# Designing a minibinder against EngB

The target is the probable GTP-binding protein EngB from a Burkholderiales bacterium.

Target sequence: MTTHTNPPPPAQPATRASTDEKSTAAVATGWLHTAKFLTTAPQLHFLPALEVPEIAFVGRSNAGKSTCINILTQQKQLAFASKKPGRTQHINLFALGKQGITDAVLTDLPGYGYAAVPKADKIRWQQVMANYLVTRENLKGIVLMCDPRQGLTELDEILLDIIRPRVEEGLKFLIILTKADKLTRSEQAKILSITKLQAGGGEVMLFSATKRQGIEEVSKLLWQWAHPASEVPRAD

Starting binder sequence: SKLERRVAEYNGKLVELARRKFAAGEDDEDDPDTLSISQALALLGSSASTTSSPSVRAIYEEWARELREMIRRR

Modelled complex:
Amino acid sequence: MTTHTNPPPPAQPATRASTDEKSTAAVATGWLHTAKFLTTAPQLHFLPALEVPEIAFVGRSNAGKSTCINILTQQKQLAFASKKPGRTQHINLFALGKQGITDAVLTDLPGYGYAAVPKADKIRWQQVMANYLVTRENLKGIVLMCDPRQGLTELDEILLDIIRPRVEEGLKFLIILTKADKLTRSEQAKILSITKLQAGGGEVMLFSATKRQGIEEVSKLLWQWAHPASEVPRAD
Amino acid sequence: SKLERRVAEYNGKLVELARRKFAAGEDDEDDPDTLSISQALALLGSSASTTSSPSVRAIYEEWARELREMIRRR
């Protein structure tokens, strides 16, 4: 009479993991839906000092950043870009949190690398970008928008190089390959693989506003960045 | 000052990209993916006037002198 003590099988990991993922996806989606305009800043020194996690969206002006933000937050005009990207760009901050309690911020940075940008604005925004990426203390993660038909540009790669020391210290990053519906499945698999190699770390995900592809996966990741499951042990 | 050196590193990478394109005969003010050499000079000038660090300012000024010399030789 020894095997009677076999415990019941634990809840199957796949079933439990699937249930936890669906609950996390619903929580993440609902959280992103709370997005509300917080403030706008024409220059970096106008940004408020914040203690909540900040997630910044960056990328070329035509990479689909505003559409992605609006889809993730389920708000049609939250991150509206002008018809001529870069003409009048500010840093836009959106507060996240239920019942008016802000627990994170999304930051929509001006698009870069678009030829329609006036030369003076191009220089100013390069300086803003450099200072933001280096000095923003509460920055928790960066979401880089990339059009897979172009791949990572040299500006994208310079950005990745500059944030690498912070990534090694815990900064998160995600590359979103936008407009995935414009690619065949074979092309999607190829560009995903190439981009993962070029990124040298971080996450890479396909996304399509038209097909609503990647929304839950991205939402869960952003939630996890803002709400880590456990504190990272300190070395001391 | 450590943060200003990191910002200078970022700007230096942008300038180096502009230098490579200029040396290759590919300098283009309308290129969405890089700065032209004249735009790189403008970035360096603005950055030098903005930094509060004398050592970082000297770096920007040195890079600007190098770009002007490169332009003069062409």
């Amino acid at each position: 009479m020894t095997t009677h003590t076999n415990p019941p099988p634990p809840a199957q990991p796949a079933t439990r993991a699937s249930t936890d993922e669906k609950s996390t996806a619903a929580v993440a989606t609902g959280w992103l839906h709370t997005a509300k305009f917080l403030t706008t800043a024409p220059q970096l020194h106008f940004l408020p000092a914040l203690e909540v996690p900040e997630i910044a969206f960056v990328g070329r002006s035509n990479a689909g950043k505003s559409t992605c933000i609006n889809i993730l937050t389920q708000q049609k005009q939250l991150a509206f870009a002008s018809k001529k990207p870069g003409r009048t760009q500010h840093i836009n901050l959106f507060a996240l949190g239920k019942q008016g309690i802000t627990d994170a911020v999304l930051t929509d940075l001006p698009g870069y690398g678009y030829a329609a940008v006036p030369k003076a604005d191009k220089i100013r925004w390069q300086q803003v970008m450099a200072n933001y990426l280096v000095t923003r203390e509460n920055l928790k993660g960066i979401v880089l928008m990339c059009d897979p038909r172009q791949g990572l540009t040299e500006l994208d790669e310079i950005l990745l190089d500059i944030i690498r020391p912070r990534v090694e210290e815990g900064l998160k990053f995600l590359i979103i390959l936008t407009k995935a519906d414009k690619l065949t499945r074979s092309e999607q698999a190829k560009i995903l693989s190439i981009t993962k190699l070029q990124a040298g770390g971080g996450e890479v995900m396909l996304f399509s506003a038209t097909k609503r592809q990647g929304i839950e996966e991205v939402s869960k990741l952003l939630w996890q960045w803002a709400h880590p499951a456990s504190e990272v042990p300190r070395a001391d | 000052s450590k943060l200003e050196r990191r910002v200078a590193e970022y700007n230096g990478k942008l300038v180096e990209l502009a230098r490579r394109k200029f040396a290759a005969g590919e300098d283009d003010e309308d290129d969405p993916d890089t700065l032209s050499i004249s735009q790189a000079l403008a970035l360096l000038g603005s950055s030098a006037s903005t930094t509060s660090s004398p050592s970082v300012r000297a770096i920007y000024e040195e890079w600007a002198r190098e770009l002007r010399e490169m332009i003069r030789r062409r």

All structures and binding effects described here are computed rather than measured.

## Helix 1 and its neighbours

The predicted affinity conferred by Arg6→Met/Glu29→Gly trails that of the baseline, the best design so far and here the starting binder. Binder Arg6 lies against target Val134 and Pro165 and hydrogen-bonds to the Ile162 backbone, while binder Glu29 only grazes target Lys122. The mutant has no reliable pose, but methionine's inability to donate that hydrogen bond may contribute.

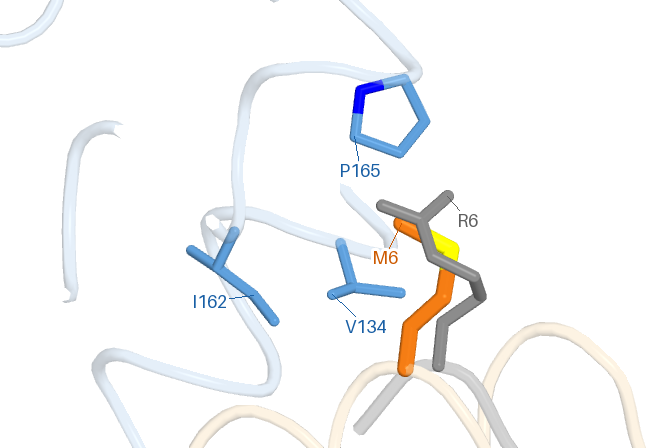
Arg6→Met, with the old side chain gray, the new one orange, and target Val134, Ile162 and Pro165 blue. Here and below, any dashes link polar atoms that lie close in one sampled model; the text goes by what most predictions agree on, which may be fewer bonds.

Given Tyr10→Phe/Lys13→Trp/Asp33→Tyr, the mutant is expected to fall far short of the baseline. Binder Tyr10 and Lys13 both rest on target Ile158 and Ile162, and Asp33 in the binder's loop forms a salt bridge with target Arg60. Losing that charge pair could be costly, though no dependable structure emerges to separate the effects.

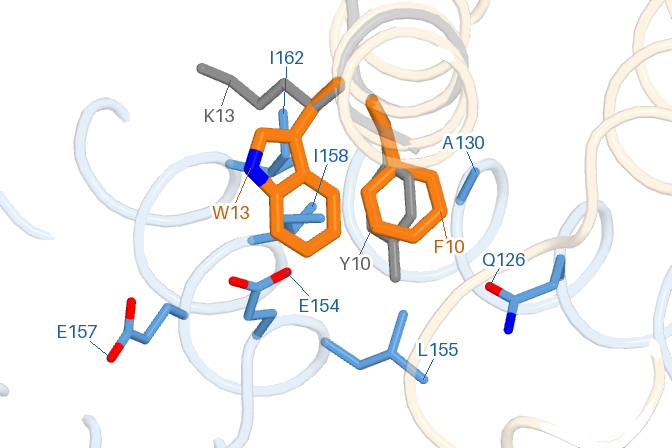
Tyr10→Phe/Lys13→Trp laid onto the baseline pose, near target Ala130, Ile158 and Ile162.

The prediction is that Tyr10→Val greatly weakens binding. The binder's tyrosine spans a hydrophobic patch of target Met129, Ala130, Ile158 and Ile162. The mutant cannot be placed with confidence; valine is probably too short to cover the patch, and it suits a helix less well.

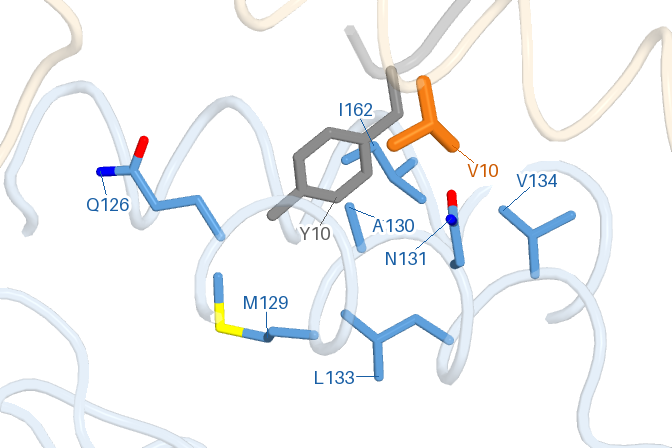
Tyr10→Val beside target Met129, Ala130 and Ile162.

With Leu14→Trp/Leu17→His/Gln39→Trp/Ser46→Leu, modelled binding drops sharply. Binder Leu14 meets target Gln126 and Ile158, and binder Leu17 meets target Glu154. On binder helix 2, Gln39 and Ser46 hydrogen-bond to target Lys122 and Gln127, respectively. The new contacts are uncertain, but added bulk and lost hydrogen bonds are plausible costs.

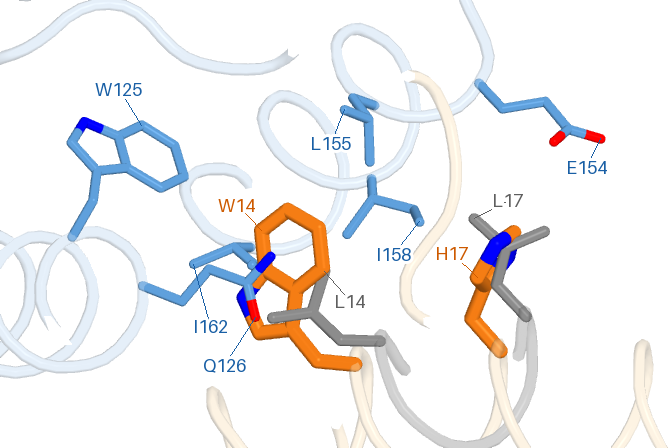
Leu14→Trp/Leu17→His near target Gln126, Glu154 and Ile158.

Assessed with Glu9→Tyr/Tyr10→Phe/Asp33→Asn/Ser47→Val, the binder is predicted to underperform the baseline. Its Tyr9 gains a hydrogen bond to target Asp161, but its Phe10 loses target Met129, and its Asn33 holds target Arg60 by a hydrogen bond instead of a salt bridge. Target Gln127 now touches binder Val47 and loses its hydrogen bonds to binder positions 46 and 47. The losses apparently outweigh the gains.

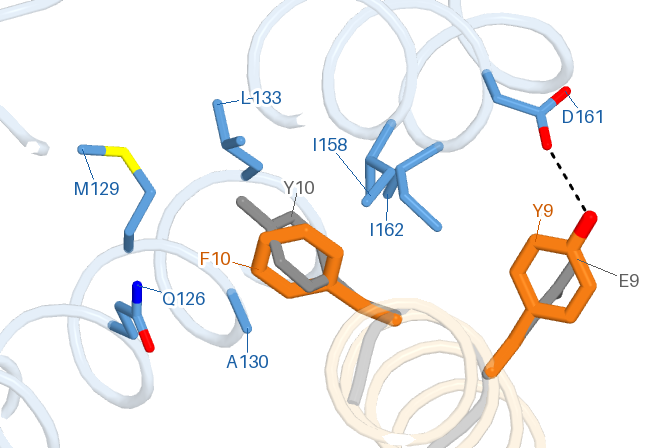
Glu9→Tyr/Tyr10→Phe with target Met129, Asp161 and Ile162.

What Val7→Thr/Asp33→Tyr produces is much weaker predicted binding, with no trustworthy pose. Threonine brings a hydroxyl to where binder Val7 nestles among target Ala130, Asn131 and Val134, and tyrosine removes the charge facing target Arg60. Either could be responsible, and the starting binder remains the baseline.

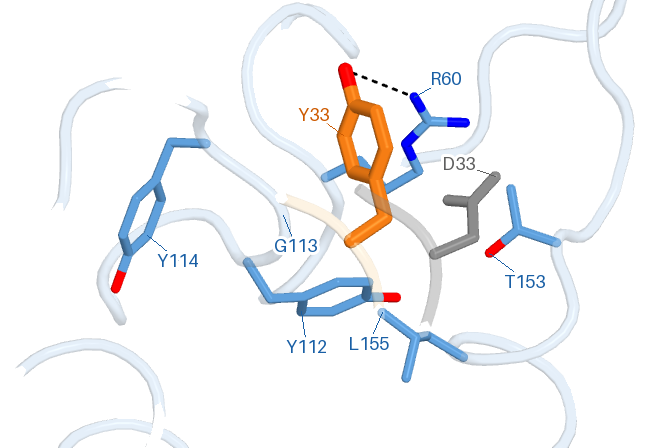
Asp33→Tyr near target Arg60, Gly113 and Tyr114.

## The amino terminus, the loop and helix 2

The computed affinity conferred by Leu3→Pro exceeds that of the baseline, and the mutation is carried forward. Proline only brushes target Val134 and Thr135, where leucine sat snugly. Binder Asn11 gains a hydrogen bond to target Gln127 as binder Ser46 loses its own, and binder Tyr10 leaves target Met129. Proline is often tolerated in a helix's first turn, but these contacts do not clearly explain the gain.

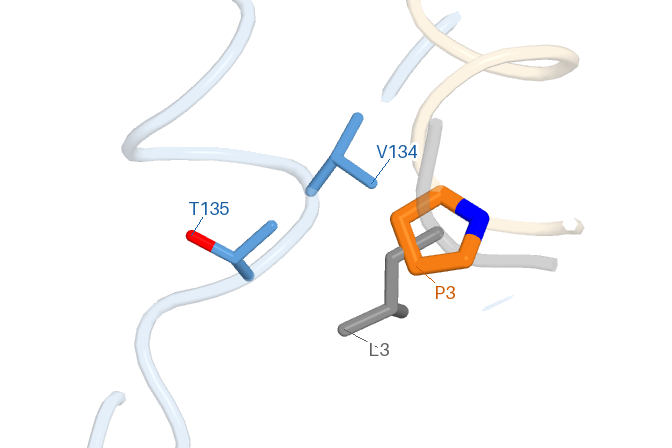
Leu3→Pro beside target Val134 and Thr135.

Given Pro32→Val/Leu43→Asp, the mutant is expected to bind far less well than the baseline. Binder Pro32 leans on target loop residues Gly113 and Ala115, and binder Leu43 on target Ile123 and Gln127. With the new pose unresolved, a loosened loop and a charge pressed against isoleucine are both possible explanations.

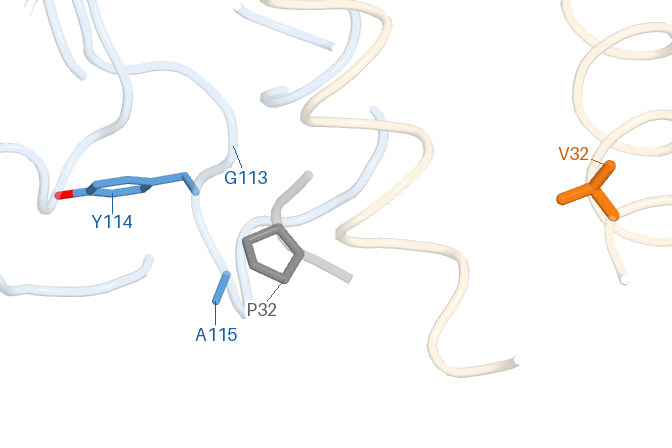
Pro32→Val laid onto the baseline pose, by target Gly113, Tyr114 and Ala115.

The expectation is that Tyr10→Ile/Pro32→Thr/Ser38→Glu/Ala42→Phe weakens binding severely. The binder gives up its aromatic ring against target Ala130, Ile158 and Ile162, and its proline against the target loop. Its Ser38 and Ala42, which only skim target Lys119 and Ile123, become larger. No convincing pose shows which change matters most.

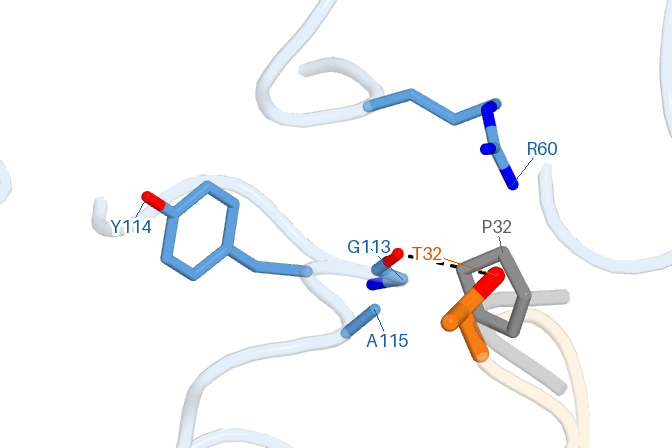
Pro32→Thr near target Arg60, Gly113 and Ala115.

With Glu9→Tyr/Ser47→Val/Thr50→Val/Leu67→Ile, predicted binding goes up, and this mutant becomes the baseline. Binder Glu9 had no steady partner, whereas Tyr9 lies against and hydrogen-bonds to target Asp161, which loses its salt bridge to binder Lys13. Binder Val47 settles onto target Gln127, which serine only grazed. Binder positions 50 and 67 make no lasting target contact, so Tyr9 and Val47 are the likelier contributors, though neither is isolated.

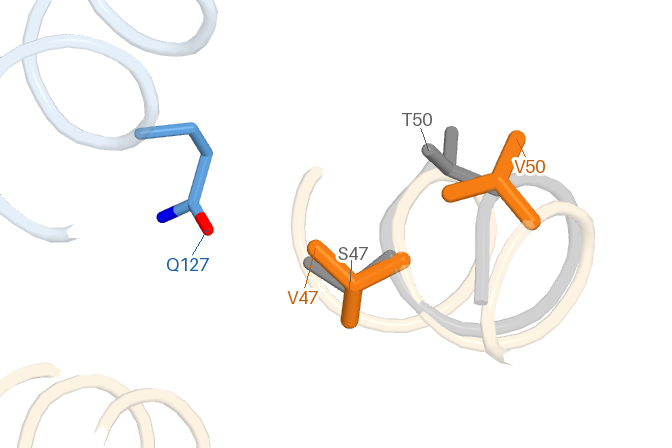
Ser47→Val/Thr50→Val with target Gln127.

Assessed with Pro3→Leu/Asn11→Leu/Glu29→Asp, the binder is predicted to outperform the baseline, and all three mutations are kept. Its restored Leu3 rests on target Val134, its Leu11 gives up the hydrogen bond to target Gln127, and its Asp29, like glutamate, only brushes target Lys119. The pose also shifts: binder Lys2 reaches target Glu169, and binder Arg6 moves its hydrogen bonding from the target backbone at Asp161 and Ile162 to Val134. The gain may come from this repositioning, even though it brings Arg6 near the like charge of target Arg166.

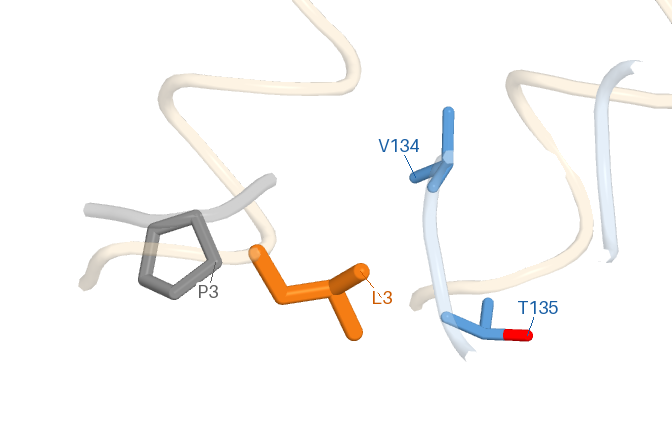
Pro3→Leu by target Val134 and Thr135, with the old binder laid onto the new pose.

## The hydrophobic centre and its charged rim

What Tyr10→Phe produces is far weaker computed binding. Binder Tyr10 now sits on target Ile158 and Ile162, and removing its hydroxyl leaves no well-defined pose. No hydrogen bond to the target is seen for that hydroxyl, so the contacts do not explain the loss.

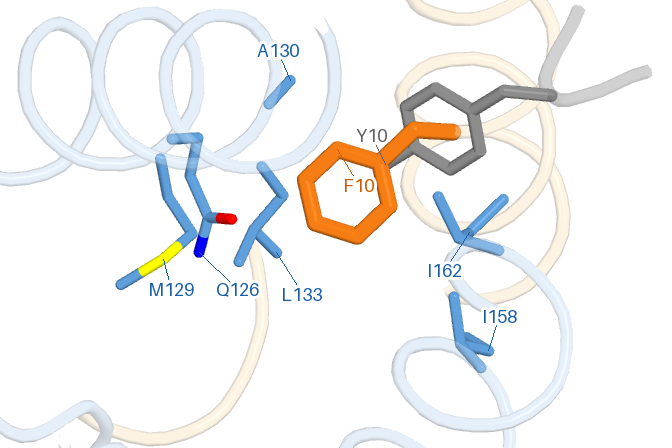
Tyr10→Phe among target Ala130, Ile158 and Ile162.

The prediction is that Ile37→Leu greatly weakens binding. Binder Ile37 has no persistent target contact, yet the mutant cannot be placed reliably. The residue may help set the binder's own helix packing, though the interface offers no evidence for this.

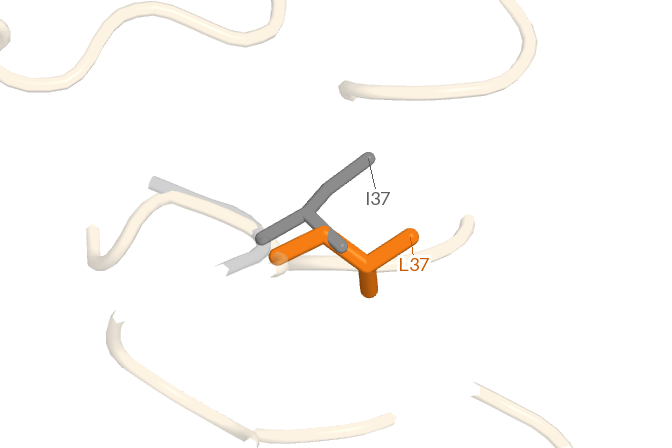
Ile37→Leu laid onto the baseline pose, with no target residue close enough to draw.

With Leu3→Gln/Leu35→Phe/Leu43→Phe/Val47→Ile, modelled binding falls steeply. Binder Gln3 still touches target Val134, binder Phe35 adds target Gln126 and Leu155, and binder Phe43 and Ile47 meet target Ala130. However, binder Tyr10 loses target Ile158, binder Asp30 its salt bridge to target Lys119, and binder Thr34 its backbone hydrogen bond to target Lys122. The larger side chains may prise these neighbours away.

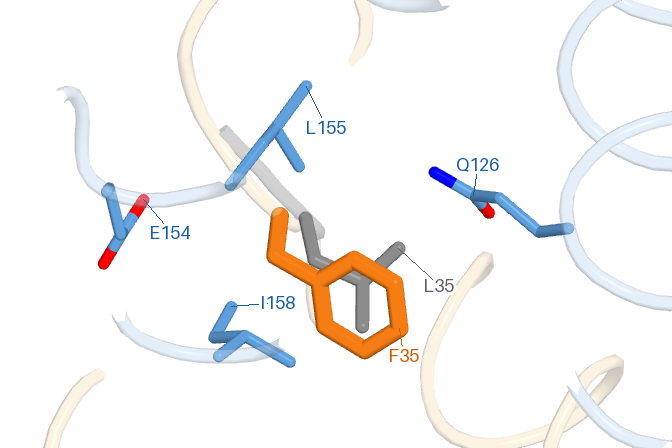
Leu35→Phe with target Gln126, Glu154, Leu155 and Ile158.

The predicted affinity conferred by Arg6→Glu/Tyr9→Lys/Asp31→Tyr trails the baseline's by a wide margin. Binder Arg6 pairs with target Glu169, binder Tyr9 lies along target Arg164 and Pro165, and binder Asp31 has a backbone hydrogen bond to target Lys122. The new pose is uncertain, but repulsion is plausible, with glutamate facing glutamate and lysine facing arginine.

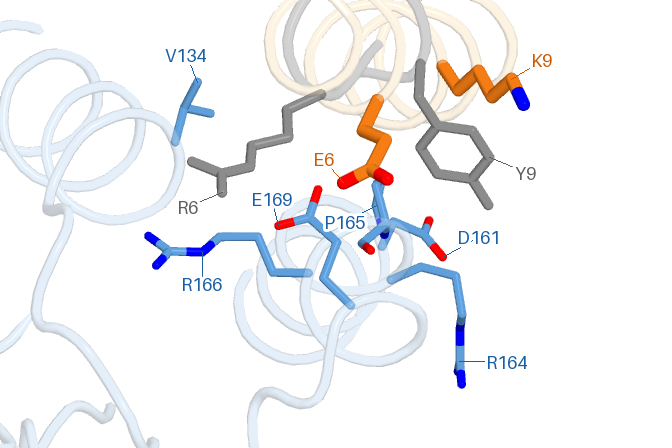
Arg6→Glu/Tyr9→Lys laid onto the baseline pose, near target Arg164, Pro165 and Glu169.

Given Tyr10→Phe/Val15→Leu, the mutant is expected to surpass the baseline, and it takes over that role. Binder Phe10 keeps target Ile158 and Ile162 and adds Asp161, while binder Leu17 and Leu43 gain target Ile158 and Ala130, respectively. Tyr10→Phe alone fares far worse on the same baseline, so Leu15 makes the difference in this pair. Position 15 has no steady target contact before or after, and may act by adjusting how helix 1 sits within the binder.

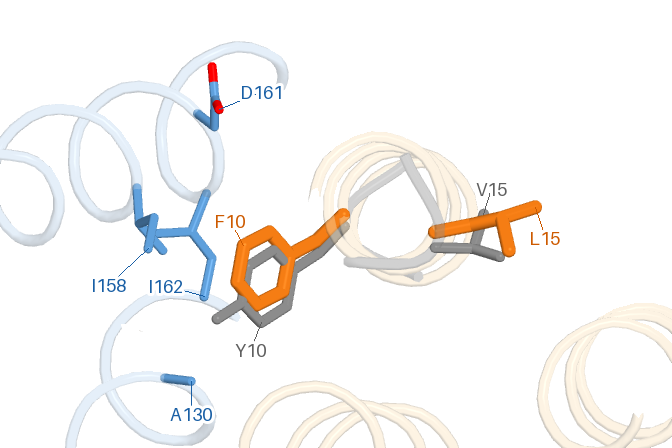
Tyr10→Phe/Val15→Leu with target Ile158, Asp161 and Ile162.

The expectation is that Arg5→Tyr/Phe10→Tyr/Leu35→Ala weakens binding severely. Binder Arg5 forms a salt bridge with target Glu168 and hydrogen-bonds to the Pro165 backbone, while binder Phe10 and Leu35 both cover target Ile158. No credible pose remains. Lost charge and hydrophobic surface could account for this, so the returning tyrosine cannot be singled out.

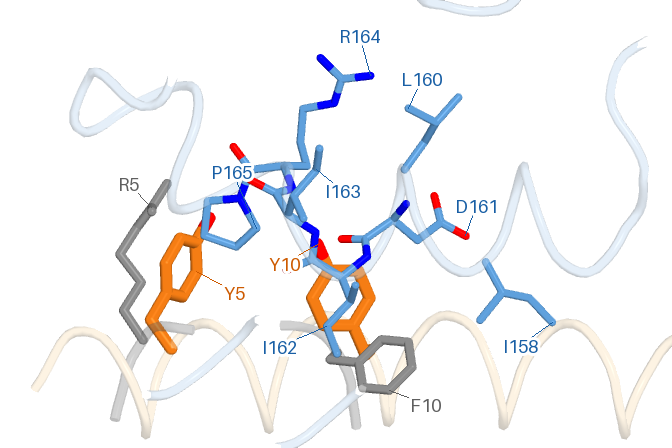
Arg5→Tyr/Phe10→Tyr laid onto the baseline pose, near target Ile158, Ile162 and Pro165.

With Arg6→Lys/Leu17→Met/Lys21→Arg/Asp33→Leu, computed binding drops sharply, and the baseline stands. Binder Arg6, Lys21 and Asp33 form salt bridges with target Glu169, Glu154 and Arg60, respectively, and binder Leu17 touches target Ile158. Only Asp33→Leu removes a charge, making it a natural suspect, but the mutant's contacts are unresolved.

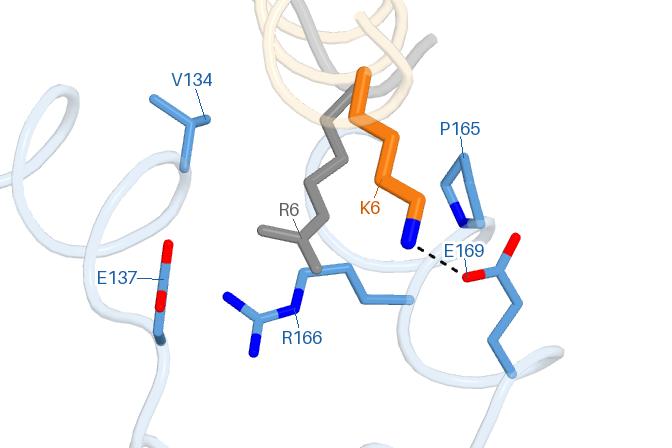
Arg6→Lys near target Val134, Arg166 and Glu169.

## The interface as a whole

The best design carries Glu9→Tyr/Tyr10→Phe/Asn11→Leu/Val15→Leu/Glu29→Asp/Ser47→Val/Thr50→Val/Leu67→Ile. Its interface is modelled with confidence, and it is predicted to bind far better than the starting binder.

Final binder sequence: SKLERRVAYFLGKLLELARRKFAAGEDDDDDPDTLSISQALALLGSVASVTSSPSVRAIYEEWAREIREMIRRR

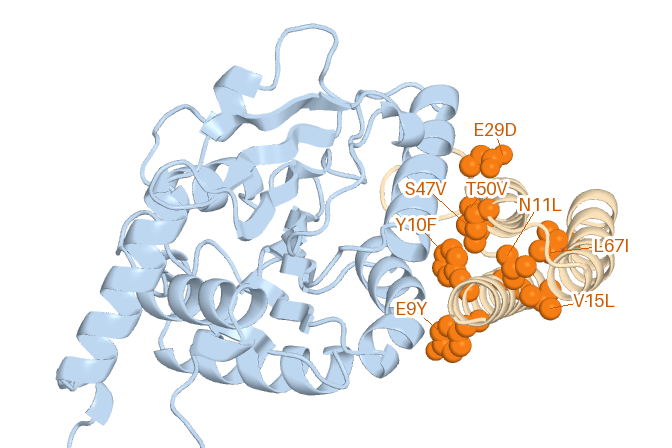
The final complex, with the target pale blue, the binder pale orange and side chains that differ from the start as orange spheres.

The predictions favor a hydrophobic centre over target Ile158 and Ile162, built from an aromatic ring at binder position 10, with binder Leu17 and Leu35 also covering Ile158. Phenylalanine at position 10 comes out ahead only alongside Leu15. Binder Leu43 extends this surface across target Gln126, Gln127 and Ala130.

Around the centre, they favor complementary charges: binder Arg5, Arg6 and Lys21 facing target Glu168, Glu169 and Glu154, and binder Asp30 and Asp33 facing target Lys119 and Arg60. Every mutant that replaces Asp33 fares worse, though each carries other mutations too. The preferred design also lays binder Tyr9 along target Arg164 and Pro165, and keeps binder Pro32 and the loop's backbone hydrogen bonds to target Lys122.

The predictions argue against valine at binder position 10 and against even the conservative Ile37→Leu. Less directly, from combined mutations, they disfavor reversing charges on the rim, placing an acid at binder position 43, and crowding binder positions 14, 35, 39 and 43 with large aromatic side chains.